Shaping a minibinder against a GntR family regulator

The target is a GntR family transcriptional regulator from Geomicrobium, possibly one domain of it: MINIDPSSKEPIYRQIVTAFKEQVARGVLEQNEKIPSVRELSSQIVVNPNTISKAYQELEREGIIITVRGRGTFIAEQVVKEIVSKDIEEVKEKVKQLVLEGYYAGIEKEVMQDWVACYYNQFGGKS

The starting binder has 64 residues: MTFDELMDKADNLQMEFTLLGGEEHIDEAYASLDEVMEIDKTKDKEGIERMIAYLEETVERLSQ

In silico complex, binder last:
């Protein structure tokens, strides 16, 4: 299920992209599974159809979905990502910001480490 | 083909157009989506058949 927070600072199309990627990482959406059309998804979640189209374009650019001519759009059988040093550095900066927020919230290091391990276990459905 | 089957076909073609056309054709893709949704509201069977023909031709052209 895709949950959209209209009050979030993150654009709605980005929230849709993140939700799909998380469902794929968790194994909820399987490779080669057909995804709903823009019209169908817009009836399931109250979101401007053009926003859904933008999210689908981003998912396709990132290799998460693929269009099969005459058949529709599906979760890619093999997710292919181009990893560049800039993307890795951006992840590192987000971890720093998360740790800083956790520090001021009183979250122990060991708790944060356990959370990281838990999420990797949830997202590694292919190992 | 039933109206619902025609709508499903149009949905698939409209999505294919959107993804294949990219930013260069994004305004036309948005317009086609708006028309597909209006056809669904009015149950315009002749309209959906014309939209399918248009989308098939457009996708074919962009695939070359």
């Amino acid at each position: 299920m895709i949950n959209i927070d209209p009050s979030s600072k993150e654009p709605i199309y980005r929230q849709i992209v993140t939700a799909f990627k998380e469902q794929v990482a968790r194994g909820v959406l399987e490779q080669n599974e057909k995804i709903p059309s823009v019209r169908e998804l817009s009836s399931q979640i109250v979101v401007n159809p053009n926003t859904i189209s933008k999210a689908y374009q981003e998912l396709e650019r990132e290799g998460i979905i693929i269009t099969v001519r005459g058949r529709g759009t599906f979760i890619a059988e093999q997710v292919v990502k181009e990893i560049v040093s800039k993307d890795i550095e951006e992840v590192k900066e987000k971890v720093k910001q998360l740790v800083l927020e956790g520090y001021y919230a009183g979250i122990e290091k060991e708790v944060m480490q356990d959370w990281v391990a838990c999420y990797y276990n949830q997202f590694g459905g292919k190992s | 083909m039933t109206f619902d089957e025609l709508m499903d076909k149009a949905d698939n073609l409209q999505m294919e157009f959107t993804l294949l056309g990219g930013e260069e054709h994004i305004d036309e893709a948005y317009a086609s989506l708006d028309e597909v949704m209006e056809i669904d509201k009015t149950k315009d069977k002749e309209g959906i058949e014309r939209m399918i023909a248009y989308l098939e031709e457009t996708v074919e052209r962009l695939s070359q």

The site includes the target's helical residues R39, E40, N50, S53, Y56, Q57 and E60, the strand bearing T67, and the loop residues S37, R69 and G70. The binder meets it mainly with its first two helices. All structures and binding effects here are computed rather than measured, and could be mistaken. Each trial makes one mutation in the parent sequence, meaning the best design so far.

What happens to predicted binding if we go with M7→I? It gets weaker. M7, in the binder's first helix, lies against target R39, whereas the isoleucine variant finds no reliable placement on the target. Flexible methionine may follow the long arginine side chain better than a shorter, branched residue can.

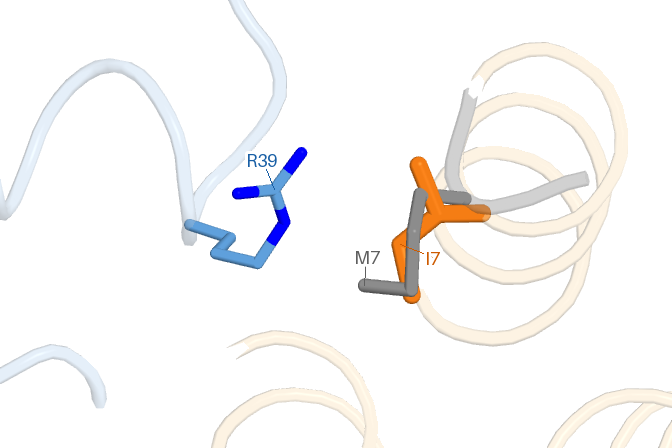
M7→I beside target R39, with the old side chain in gray, the new one in orange and target residues in blue. In every panel, a dashed line is a polar contact in that particular model; a bond that most other predictions lack is treated as absent in the text.

Which bin does M37→L belong in: stronger binder, weaker binder or no change? No change is predicted. M37, in the binder's second helix, rests on target R39, and leucine keeps that contact while adding target P49. Binder D8 also gains a salt bridge to R39, and binder D11 a hydrogen bond to target S37. The extra contacts bring no clear benefit, so M37 stays.

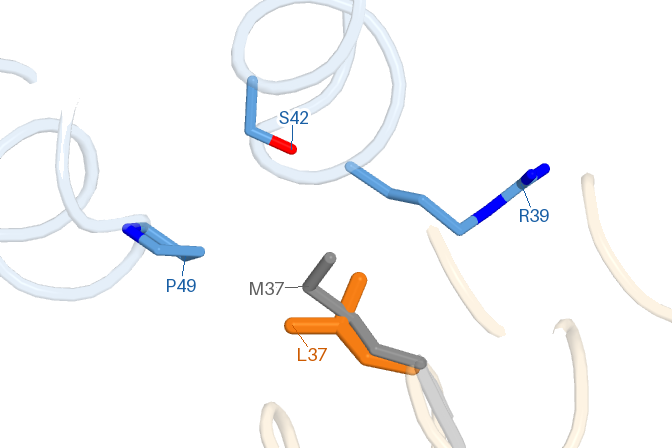
M37→L with target R39, S42 and P49.

Does the D11→L variant retain, exceed or fall short of the parent's predicted binding? It falls short. D11, in the binder's first helix, touches target S37 and forms a salt bridge with R39, though it also sits near the like charge of target E40. With leucine, the complex cannot be modelled with confidence. Losing the salt bridge probably costs more than relieving the repulsion gains.

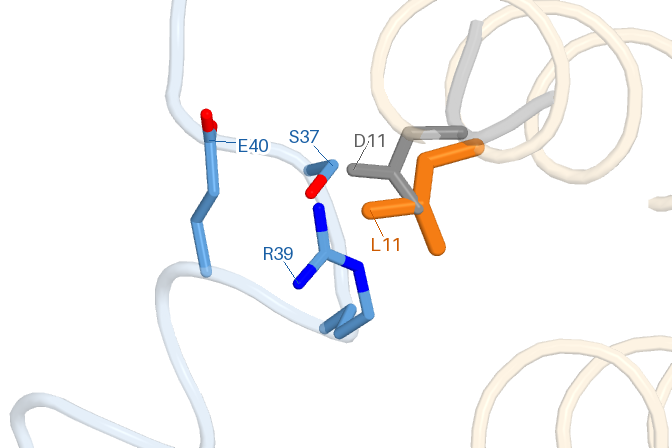
D11→L laid onto the earlier design's pose, with target S37, R39 and E40.

How does the M7→Y variant fare against the target, compared with the parent? It is predicted to fare worse. Where methionine rests on target R39, tyrosine leaves the binder's position uncertain. Aromatic rings can stack on arginine, but both a rigid ring and a branched chain have now lost ground here, suggesting that the spot suits something slim and pliable.

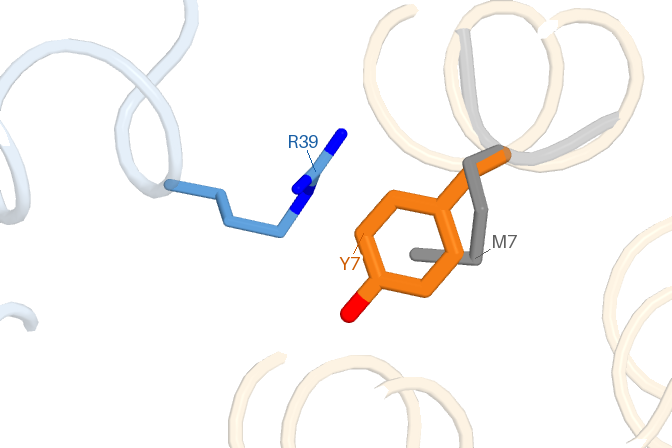
M7→Y laid onto the earlier design's pose, with target R39.

Would one anticipate D11→R to bind less well than the parent? Yes, weaker binding is predicted. Arginine could in principle pair with target E40, but it replaces the salt bridge to target R39 with a like charge, and no dependable binding arrangement emerges. R39 appears to be the neighbor that matters more.

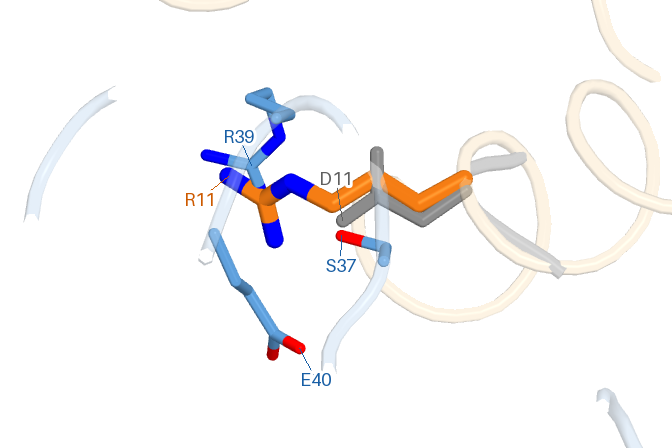
D11→R laid onto the earlier design's pose, with target S37, R39 and E40.

What happens to predicted binding with D11→N? It weakens. Asparagine keeps roughly the size of aspartate and can form hydrogen bonds, yet this variant also lacks a trustworthy placement. All three replacements remove the negative charge facing target R39, so that charge is the likely requirement. The parent is still the starting design.

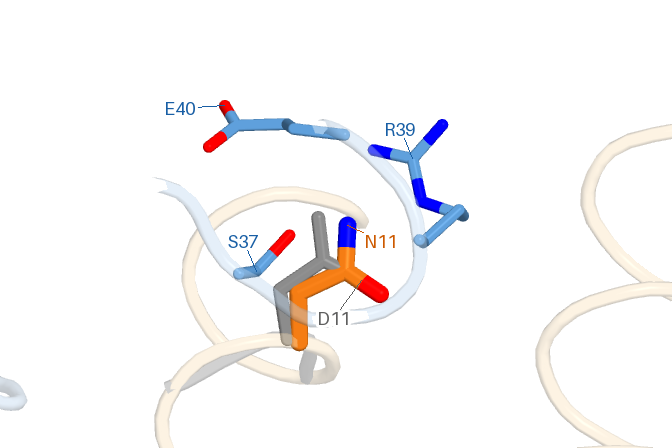
D11→N laid onto the earlier design's pose, with target S37, R39 and E40.

Is Y30→L a stronger binder, a weaker one or unchanged? A stronger binder, by prediction. Y30, in the binder's second helix, sits against target N50, and so does leucine. Meanwhile binder T18 trades its packing against target Q57 for a backbone hydrogen bond with it. A smaller side chain may let the helices settle more comfortably, although the contacts do not establish this. L30 joins the parent sequence.

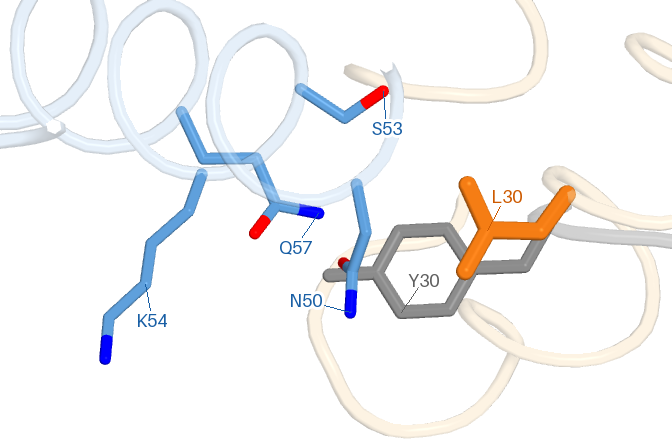
Y30→L with target N50, S53, K54 and Q57.

Does E23→R retain, exceed or fall short of the parent's predicted binding? It falls far short. E23, in the loop after the binder's first helix, only grazes target Q57, yet the arginine variant has no convincing docked position. So light a contact does not explain the loss. The reversed charge might be unwelcome near target K54, or might unsettle the binder's loop.

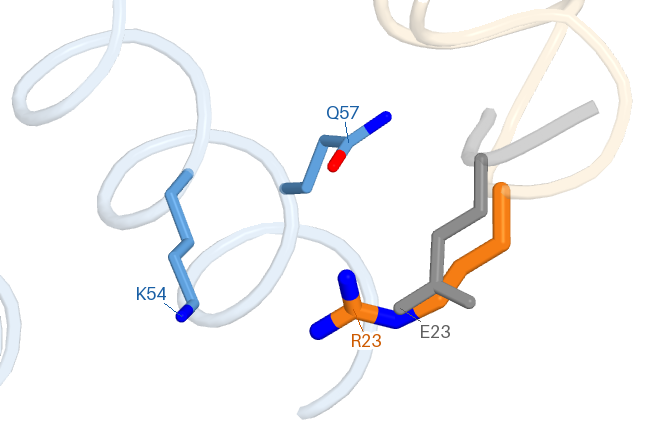
E23→R with target K54 and Q57.

How does L30→S fare compared with the parent? About equally, in the prediction. Serine exchanges leucine's packing on target N50 for a hydrogen bond to it, and binder T18 regains its packing on target Q57. Since a small polar residue serves as well as leucine, the earlier gain probably owes more to removing tyrosine's bulk than to leucine's greasiness. The parent keeps L30.

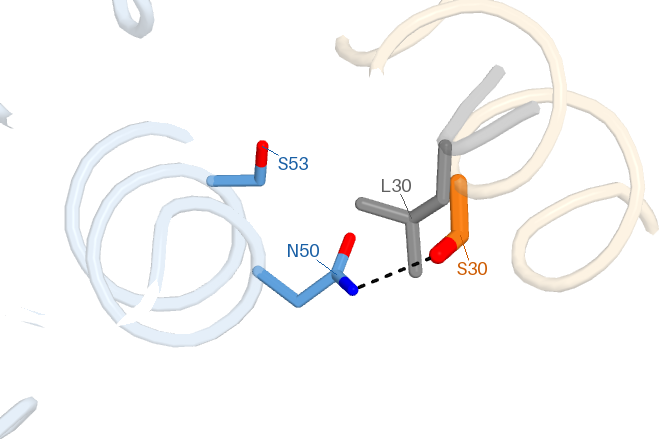
L30→S with target N50 and S53.

Would one anticipate T18→R to bind less well than the parent? No, much better binding is predicted. T18, late in the binder's first helix, touches target S53 and bonds to Q57 through the backbone. Arginine still lies against S53 and hydrogen bonds to both S53 and Q57, so its reach and its hydrogen bond donors seem to suit this polar stretch of helix.

The rest of the interface shifts too, which may contribute. Binder D8 gains a salt bridge to target R39, binder D11 bonds to target S37, and binder N12 switches its hydrogen bond from target K34 to the backbone of V68. Binder M15 loses touch with target I35 and S37. R18 is carried forward.

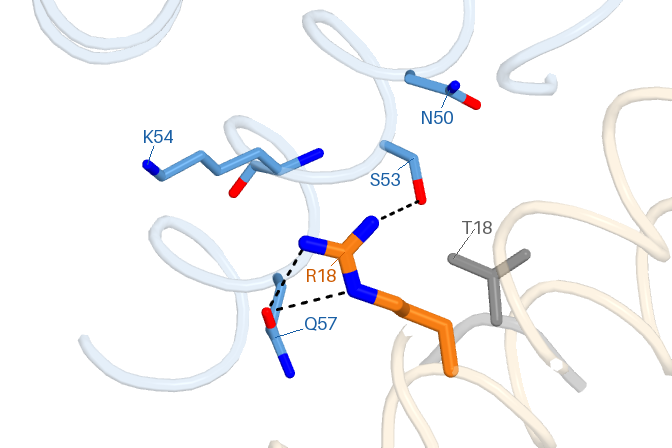
T18→R with target N50, S53, K54 and Q57.

What happens to predicted binding if we go with D34→M? It gets much weaker. D34, in the binder's second helix, only brushes target N50. Methionine makes no lasting contact with the target, and the binder adopts a different pose. The lost contact is too slight to account for this, but an exposed hydrophobic side chain, or the missing charge, may favor another arrangement.

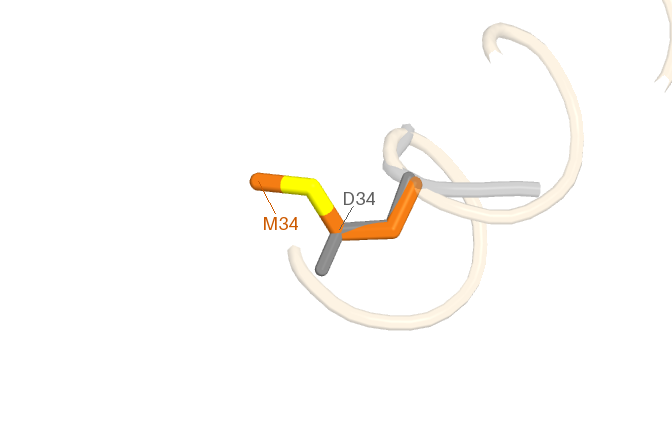
D34→M, with the old binder laid onto the new pose and no target residue close enough to be drawn.

Where would you sort M15→W: stronger, weaker or no change? It is predicted to be stronger. M15, in the binder's first helix, rests on target Y56, Q57 and T67. Tryptophan keeps these, extends to V38 and S53, and hydrogen bonds to T67. Its broad ring probably fills the space between the target's helices and strand more fully, while its ring NH offers a polar anchor.

Nearby, binder E16 gains a hydrogen bond to the backbone of target G70, and binder L19 shifts from target Q57 to T67. Binder N12 lets go of target V68 and R69. W15 enters the parent sequence alongside R18 and L30.

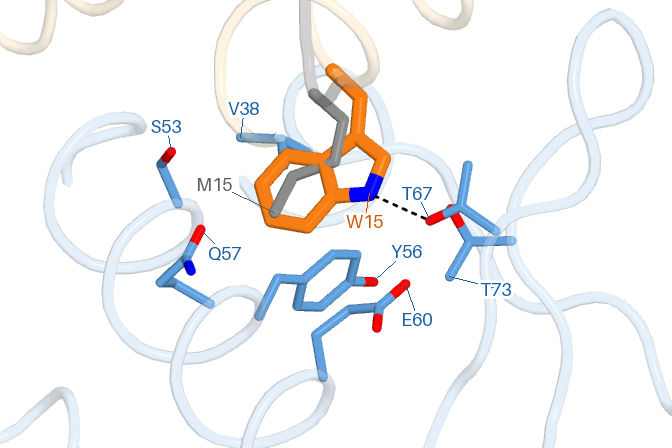
M15→W with target V38, S53, Y56, Q57, E60, T67 and T73.

Does L19→I retain, exceed or fall short of the parent's predicted binding? It retains it. L19, near the end of the binder's first helix, nestles against target E60 and T67, while isoleucine only skims them. Close packing here therefore seems dispensable, at least with a side chain of the same size. L19 stays.

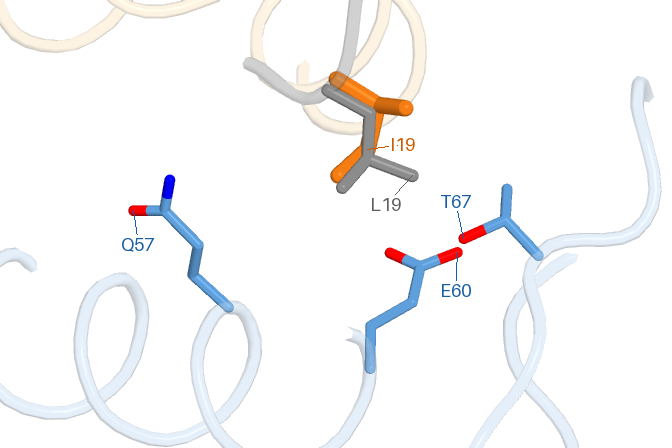
L19→I with target Q57, E60 and T67.

How does L19→M fare against the target, compared with the parent? It is predicted to fare far worse. Methionine keeps leucine's contact with target E60 but loses T67. That alone is a poor explanation, since isoleucine hardly touches either and is tolerated. The position may need a compact, branched side chain rather than a longer, flexible one.

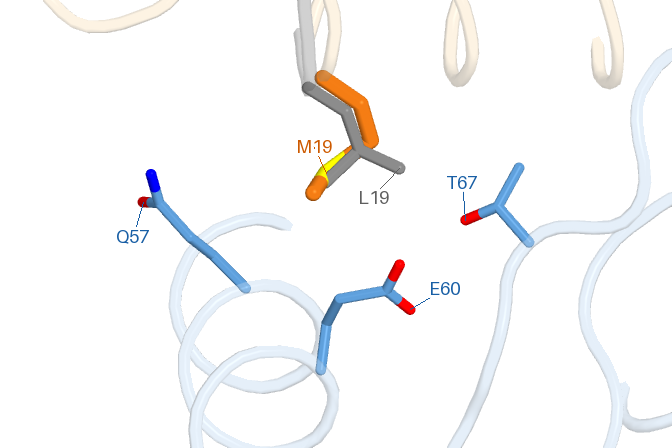
L19→M with target Q57, E60 and T67.

Would one anticipate E16→A to bind less well than the parent? Yes, weaker binding is expected. E16, in the binder's first helix, lies along target R69, forms a salt bridge with it and hydrogen bonds to the backbone of G70. Alanine can form neither bond, and the binder moves to another pose where A16 just grazes target P6. The glutamate probably helps fix the binder against this loop.

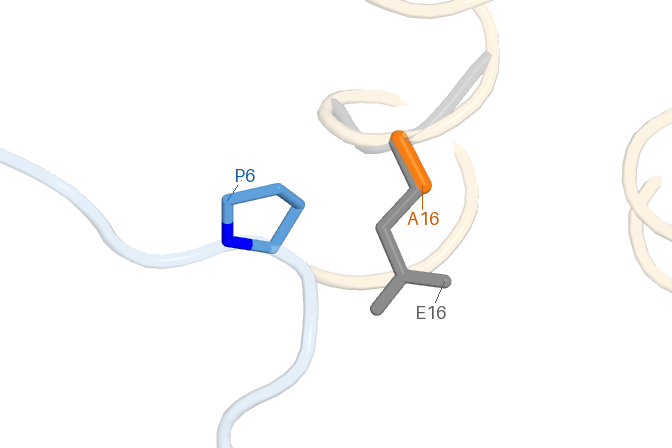
E16→A, with the old binder laid onto the new pose and target P6 drawn.

What happens to predicted binding with D34→E? Nothing really; it is roughly unchanged. Like aspartate, glutamate makes only glancing contact with target N50. Set beside the methionine result, this suggests that an acidic, or at least polar, side chain matters here more than exact length. D34 stays.

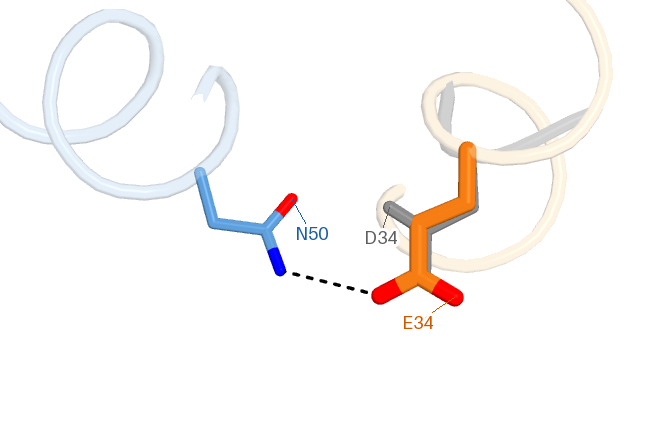
D34→E with target N50.

The best design carries Y30→L, T18→R and M15→W. It has a confidently modelled interface and is predicted to bind far better than the start: MTFDELMDKADNLQWEFRLLGGEEHIDEALASLDEVMEIDKTKDKEGIERMIAYLEETVERLSQ

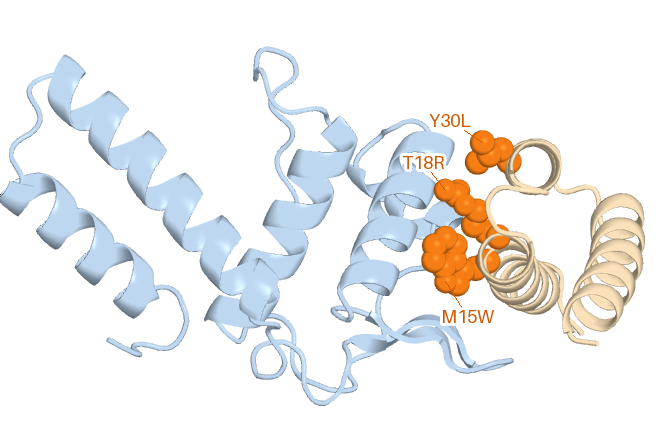
The whole final complex, with the target in pale blue, the binder in pale orange and the side chains that differ from the start as orange spheres.

The predictions favor a binder that holds a target arginine at each end of the site and fills the space between. Target R39 calls for a negative charge at binder position 11 and a flexible methionine at 7, with methionine or leucine at 37. Binder D8 and D40 also pair with R39, and L33 rests on target V38 and P49, though none of these is tested by mutation. Target R69 and G70 favor glutamate at binder position 16.

In the middle, the predictions favor tryptophan at binder position 15, against target Y56 and T67, and arginine at 18, reaching target S53. Leucine or isoleucine suits position 19, and leucine or serine suits 30 better than tyrosine. They argue against removing the acid at 11 or 16, isoleucine or tyrosine at 7, and methionine at 19. Binder positions 23 and 34 are best left acidic: they hardly touch the target, yet arginine at the first or methionine at the second brings a large predicted loss.